# Side-chain changes in an antibody Fv against a cache domain

The target was a cache domain-containing protein from Acetobacteraceae, and the sequence used may represent just one domain of it.

Target sequence: MSRRLCLPALLLWGALASGAAAQEVGGAGQRAETERFLRDAVSYIDQVGPEQAFAAFNDPQGRFIVGERYVFCNRINGTVLAHGFNPALLGRNLASLRDARGKPFAAALIRIAVTEGQGWLSYEWFNPATRQTEVKDTLIIRVREDIVCGAGHYRR

The site consisted mainly of a long loop, together with neighbouring helix and strand residues. The binder was an antibody Fv, whose VH and VL chains are each numbered sequentially here, without an antibody numbering scheme.

Starting design: VH: EVKLEESGAELVRPGASVTLSCAASGYILKNSDSHWVKQPPVGGLEWIGTLFSYDDYAAYNQNFKGRATLTADKSSSTAYMELRSLTSEDSAVYYCTREGLYRLGGMYDVALEYWGQGTSVTVSS VL: DIQMTQSPSSLSASLGGKVTITCQSSQDIDGFIGWYQHKPGKGPRLLIHYASKLQPDIPSRFSGSGSGRDYSFSISNLEPEDTATYYCLQTNNLLWTFGAGTKLELK

All structures and changes in binding came from prediction, not measurement.

In the starting model, VH CDR-H3 lay along target Leu97 to Ala100, CDR-H2 reached target Pro104 and Arg111, and VL met target residues including Arg92, Ala95 and Ser96. Each mutant was made from the template, meaning the best design so far, and compared with it.

## VL Leu94→Tyr

This mutant ranked about level with the template, which was retained. Leucine had rested against target Ala95 and Ala107. Tyrosine kept Ala95, exchanged Ala107 for Asn77 and hydrogen-bonded to the backbone of target Ile76, so gains and losses may have cancelled.

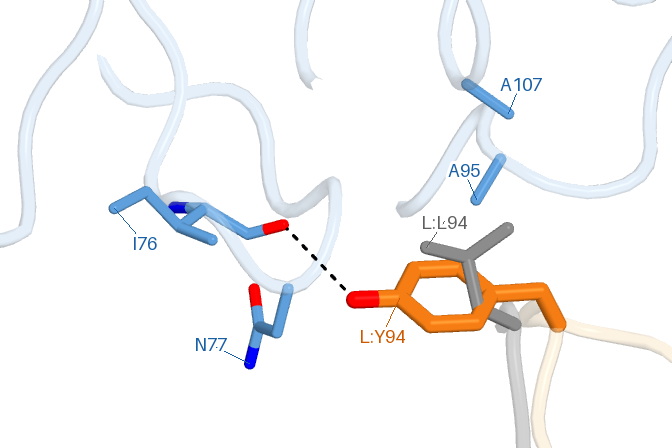
VL Leu94→Tyr, with the old side chain in gray, the new one in orange, and target Ile76, Asn77, Ala95 and Ala107 in blue. Only one of the repeated predictions is pictured each time, with dashes for its possible hydrogen bonds; the text follows the consensus of the predictions, so the two can differ.

## VH Tyr108→Phe

Removing this hydroxyl was predicted to impair binding greatly, and tyrosine stayed. Both residues made a backbone-to-backbone hydrogen bond with target Arg98. Tyrosine also lay against target Arg98, Asp99 and Ala100, whereas phenylalanine packed only against Ala100. A looser fit along the loop may have contributed.

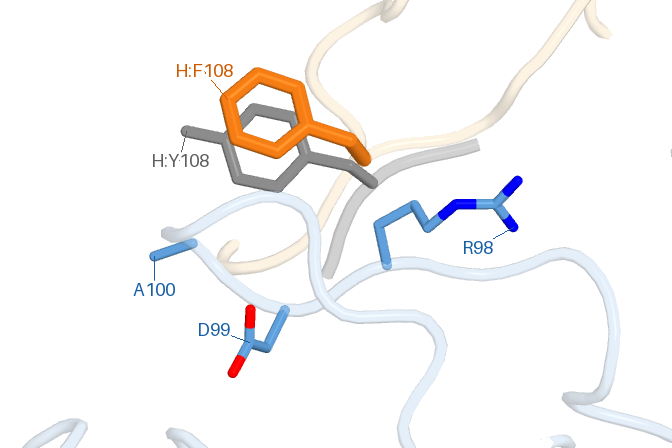
VH Tyr108→Phe beside target Arg98, Asp99 and Ala100.

## VH Leu104→Ile

The isoleucine mutant came out behind in the prediction and was dropped. Leucine had only grazed target Leu97, and isoleucine made no lasting target contact, although VH Glu99 gained a salt bridge to target Arg98. These contacts did not explain the decline.

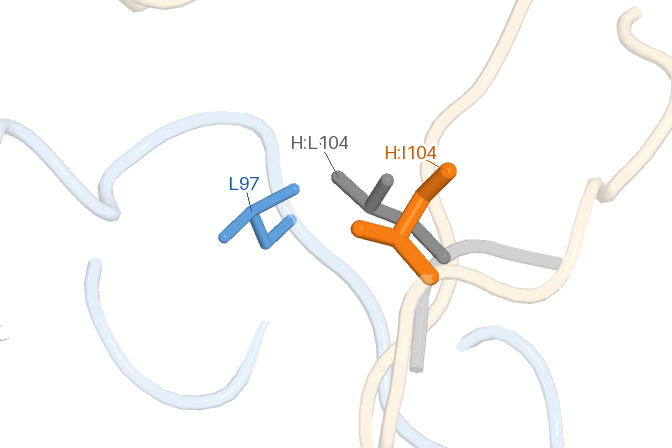
VH Leu104→Ile with target Leu97.

## VL Leu94→Ile

Isoleucine here ranked better, and the mutant became the template. It kept the contact with target Ala95 but lost the one with Ala107, so the contacts offered no clear reason for the gain. Branching closer to the backbone may have suited CDR-L3 in this design.

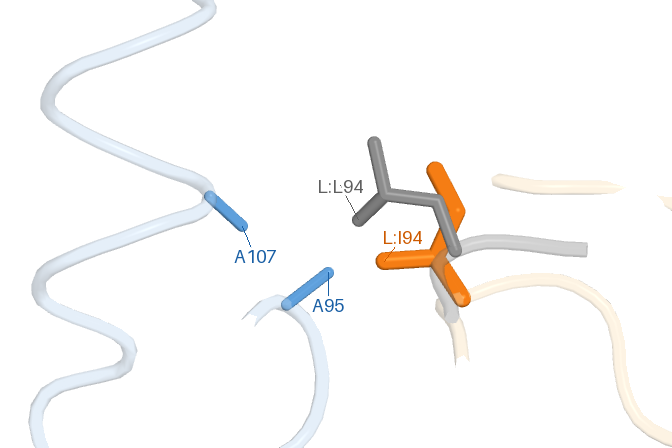
VL Leu94→Ile near target Ala95 and Ala107.

## VH Asp33→Ala

This change was predicted to improve binding and was carried forward alongside VL Ile94. Aspartate had formed a salt bridge with target Arg98, which alanine scarcely reached. VH Glu99 now paired with that arginine, while VH Asn31 settled against target Gly102 and VH Tyr54 against target Pro104.

The smaller side chain probably let the neighbouring loops move closer. Losing a salt bridge can be affordable when another acid takes over the charge.

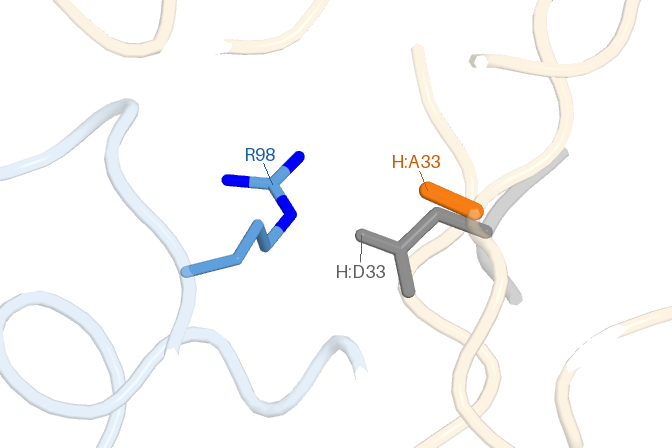
VH Asp33→Ala with target Arg98.

## VH Asp55→Val

The valine mutant ranked far worse and was discarded. Aspartate in CDR-H2 had made a salt bridge with Arg111 on a target helix. The mutant could not be placed reliably, so its contacts were unknown, but denying the arginine its counter-charge was a likely cause.

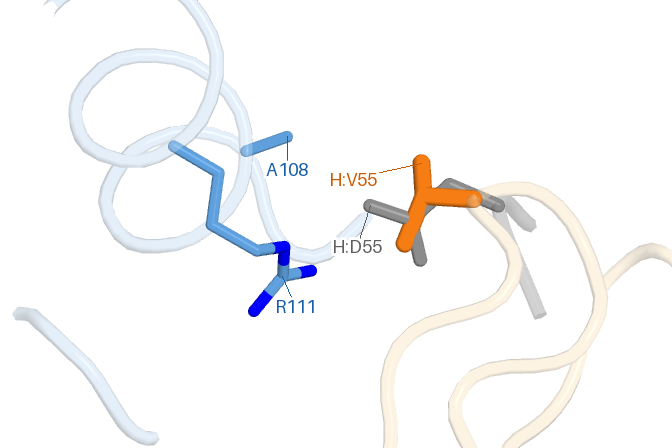
VH Asp55→Val laid onto the template's pose, with target Ala108 and Arg111.

## VH Phe52→Leu

Leucine was inferior by the score, so phenylalanine remained. The ring had touched target Arg98 and Pro104, while leucine reached only Pro104. VL Asn93 and Trp96 gained hydrogen bonds to target Ser96, but these apparently did not make up for losing a flat aromatic surface beside the arginine.

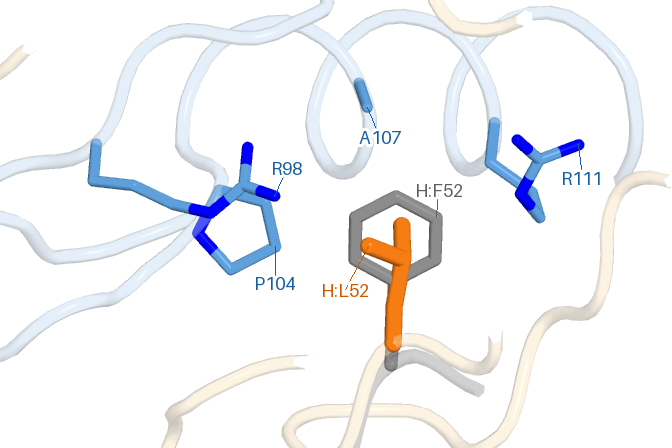
VH Phe52→Leu among target Arg98, Pro104, Ala107 and Arg111.

## VH Met107→Asp

This mutant was predicted to bind far more weakly and was set aside. Methionine had nestled among target Leu94, Leu97, Phe105 and Trp125, a hydrophobic cluster well suited to a flexible, nonpolar side chain. No dependable pose emerged for the mutant, plausibly because burying a carboxylate there would strip away its water without supplying a partner.

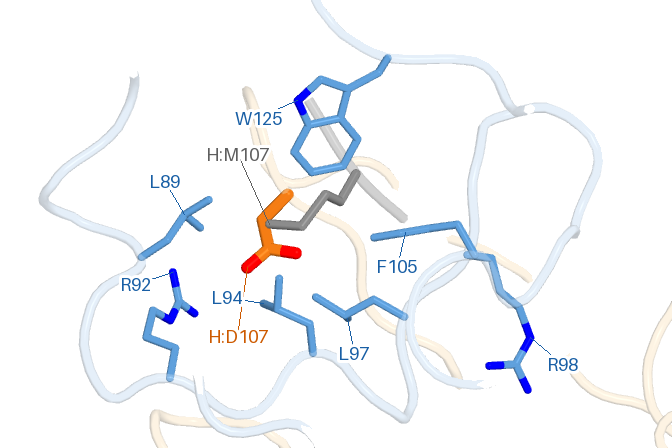
VH Met107→Asp laid onto the template's pose, with target Leu89, Arg92, Leu94, Leu97, Arg98, Phe105 and Trp125.

## VH Asp109→Ser

Serine left the ranking essentially unchanged, and the template kept aspartate. Both side chains only brushed target Leu97, suggesting that the charge at this CDR-H3 position contributed little to the interface.

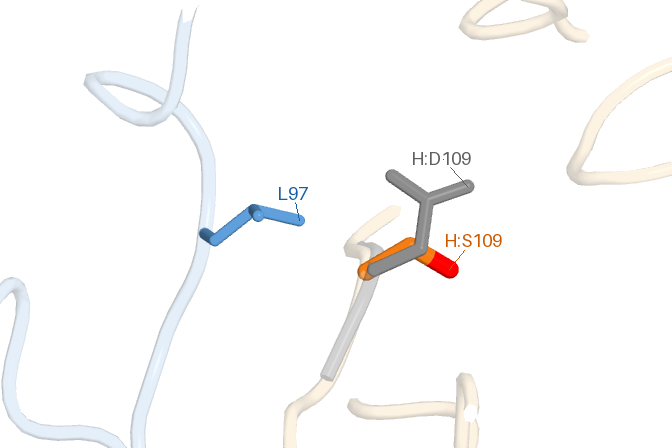
VH Asp109→Ser near target Leu97.

## VL Asp30→Tyr

The tyrosine mutant ranked worse and was not kept. Aspartate had lain against target Arg92 and formed a salt bridge with it. Tyrosine touched target Gly91 and Arg92 and hydrogen-bonded to the Gly91 backbone, while VL Asn93 and Trp96 gained hydrogen bonds to target Ser96. The charge pair seemed to be worth more than these additions.

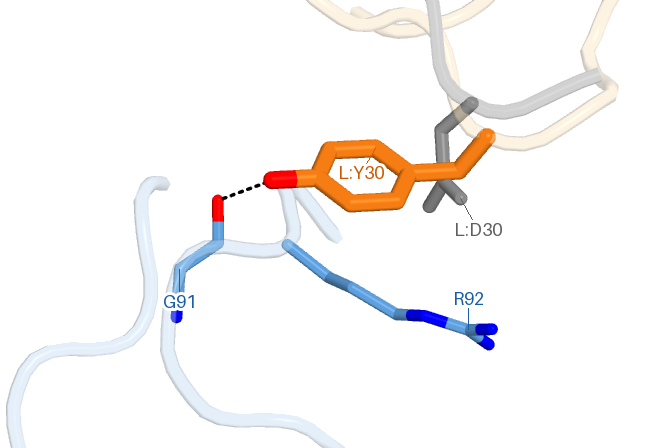
VL Asp30→Tyr beside target Gly91 and Arg92.

## VH Tyr57→Gln

Glutamine was predicted to impair binding, and tyrosine was retained. Either residue leaned on target Arg111, but in the mutant VH Tyr54 lost its contact with target Pro104. The rigid ring may have both covered the arginine better and helped to position CDR-H2.

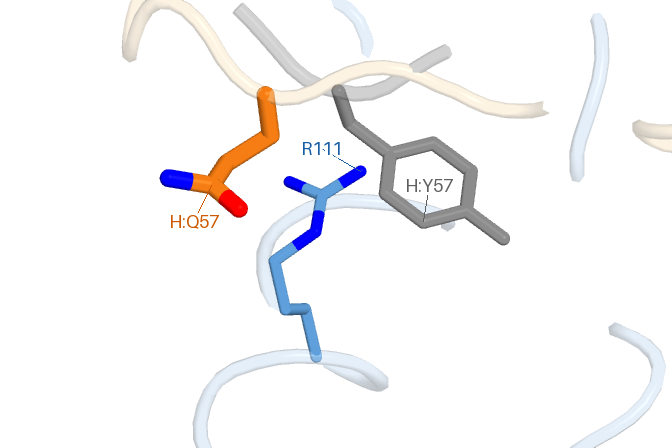
VH Tyr57→Gln with target Arg111.

## VH Gly106→Ile

This mutant came out far behind in the prediction, leaving the template unchanged. Glycine had been in marginal contact with target Trp125. Isoleucine found no steady partner, and the Fv adopted a different pose. CDR-H3 may have needed the small size or backbone freedom of glycine next to VH Met107.

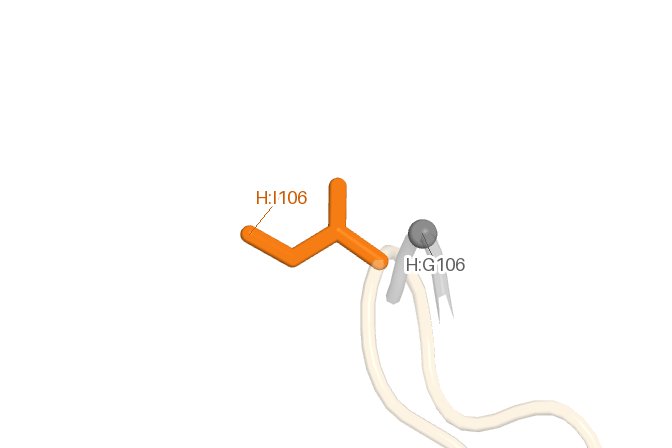
VH Gly106→Ile, with the template laid onto the mutant's pose and no target residue near enough to draw.

## VL Trp96→Tyr

By the score, tyrosine was inferior, and it was not adopted. Tryptophan had only lightly touched target Ser96 in this template. Tyrosine hydrogen-bonded to target Arg98, but with the Fv sitting differently. The larger ring perhaps supported the template's arrangement despite making little direct contact.

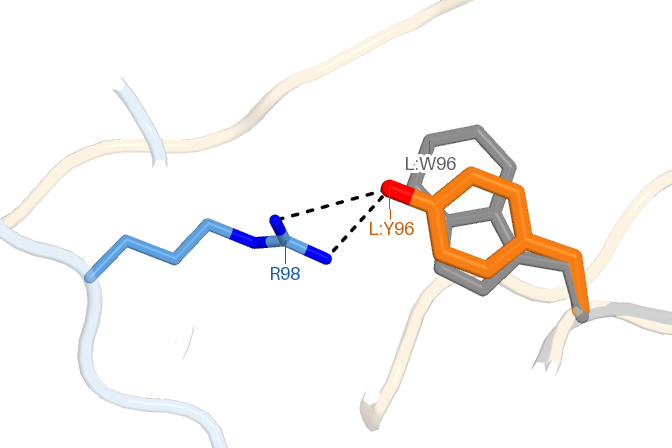
VL Trp96→Tyr and target Arg98, with the template laid onto the mutant's pose.

## VH Ala33→Val

Valine ranked far worse, so alanine stayed. Alanine had grazed target Arg98, and valine grazed both Arg98 and Gly102. However, VH Asn31 lost its hydrogen bond to the target Arg101 backbone and its packing against Gly102. Since aspartate had also ranked below alanine, limited room was a reasonable explanation for both results.

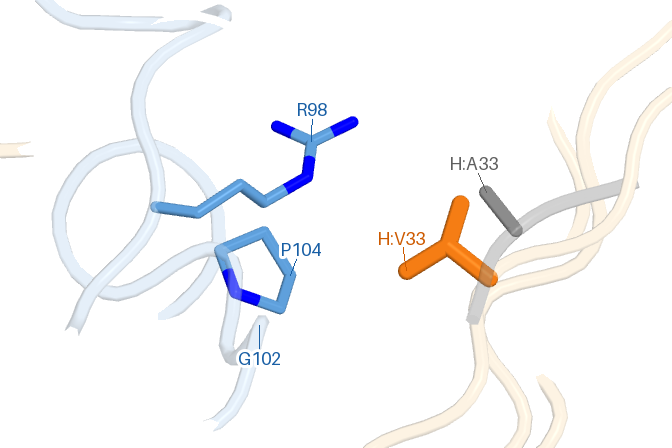
VH Ala33→Val near target Arg98, Gly102 and Pro104.

## VL Ile94→Leu

Restoring the original leucine made no clear difference in the prediction, and isoleucine remained. Leucine kept the contact with target Ala95 and recovered Ala107. The earlier advantage of isoleucine was thus not evident once VH Ala33 was present, so it may have depended on the surrounding design.

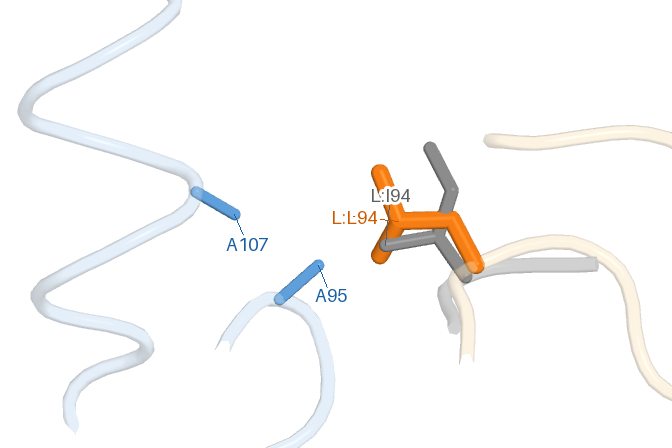
VL Ile94→Leu with target Ala95 and Ala107.

## VH Glu99→Asn

The asparagine mutant was predicted to bind much more weakly and was rejected. Glutamate had supplied the salt bridge to target Arg98, and the mutant gave no trustworthy pose. With VH Asp33 already gone, this shorter, neutral side chain probably left the arginine without an acidic partner.

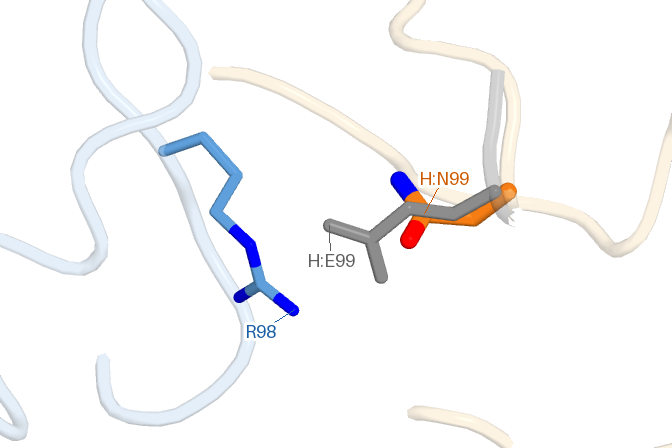
VH Glu99→Asn laid onto the template's pose, with target Arg98.

## VH Tyr108→Phe with VH Ala33 and VL Ile94

On this template, phenylalanine ranked about the same as tyrosine, which was kept. It preserved both the backbone hydrogen bond with target Arg98 and the packing against Arg98, Asp99 and Ala100. The same change had been very costly in the starting design, so the revised interface may have held the ring in place without help from the hydroxyl.

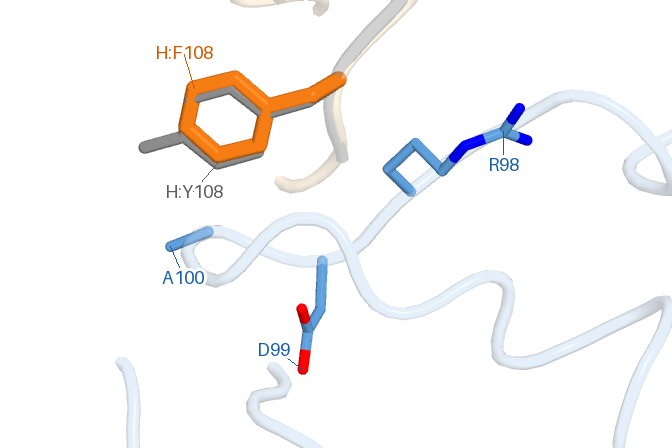
VH Tyr108→Phe alongside target Arg98, Asp99 and Ala100.

## The resulting design

The best design carried VH Asp33→Ala and VL Leu94→Ile. It ranked far better than the starting design, and its interface was predicted with confidence.

Final design: VH: EVKLEESGAELVRPGASVTLSCAASGYILKNSASHWVKQPPVGGLEWIGTLFSYDDYAAYNQNFKGRATLTADKSSSTAYMELRSLTSEDSAVYYCTREGLYRLGGMYDVALEYWGQGTSVTVSS VL: DIQMTQSPSSLSASLGGKVTITCQSSQDIDGFIGWYQHKPGKGPRLLIHYASKLQPDIPSRFSGSGSGRDYSFSISNLEPEDTATYYCLQTNNILWTFGAGTKLELK

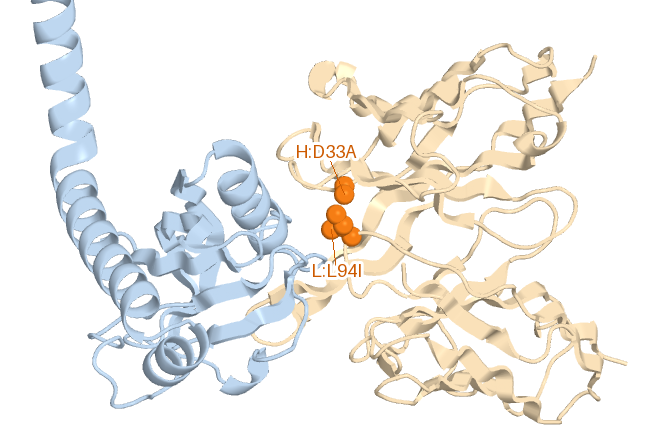
The whole final complex, with the target in pale blue, the binder in pale orange, and VH Ala33 and VL Ile94 as orange spheres.

## What the predictions favored

The predictions favored an acidic partner for each of three target arginines: VH Glu99 for Arg98, VH Asp55 for Arg111 and VL Asp30 for Arg92. Aromatic rings were preferred beside two of them, with VH Phe52 at Arg98 and VH Tyr57 at Arg111. The target's hydrophobic cluster around Leu97 and Phe105 suited the nonpolar VH Met107.

Small residues were favored at VH 33 and VH 106, where alanine and glycine ranked best. At VH 108, which followed the target loop and bonded to its backbone, tyrosine was the safer ring across both templates. VL 94 and VH 109 were more tolerant.

The changes to avoid, by these predictions, were removing any of the three paired acids, putting charge into the hydrophobic cluster, enlarging the two small residues and giving up the rings at VH 52 and VH 57. VH Leu104 and VL Trp96 were also better retained. An added hydrogen bond was not enough when it came with a lost charge pair or a shifted pose.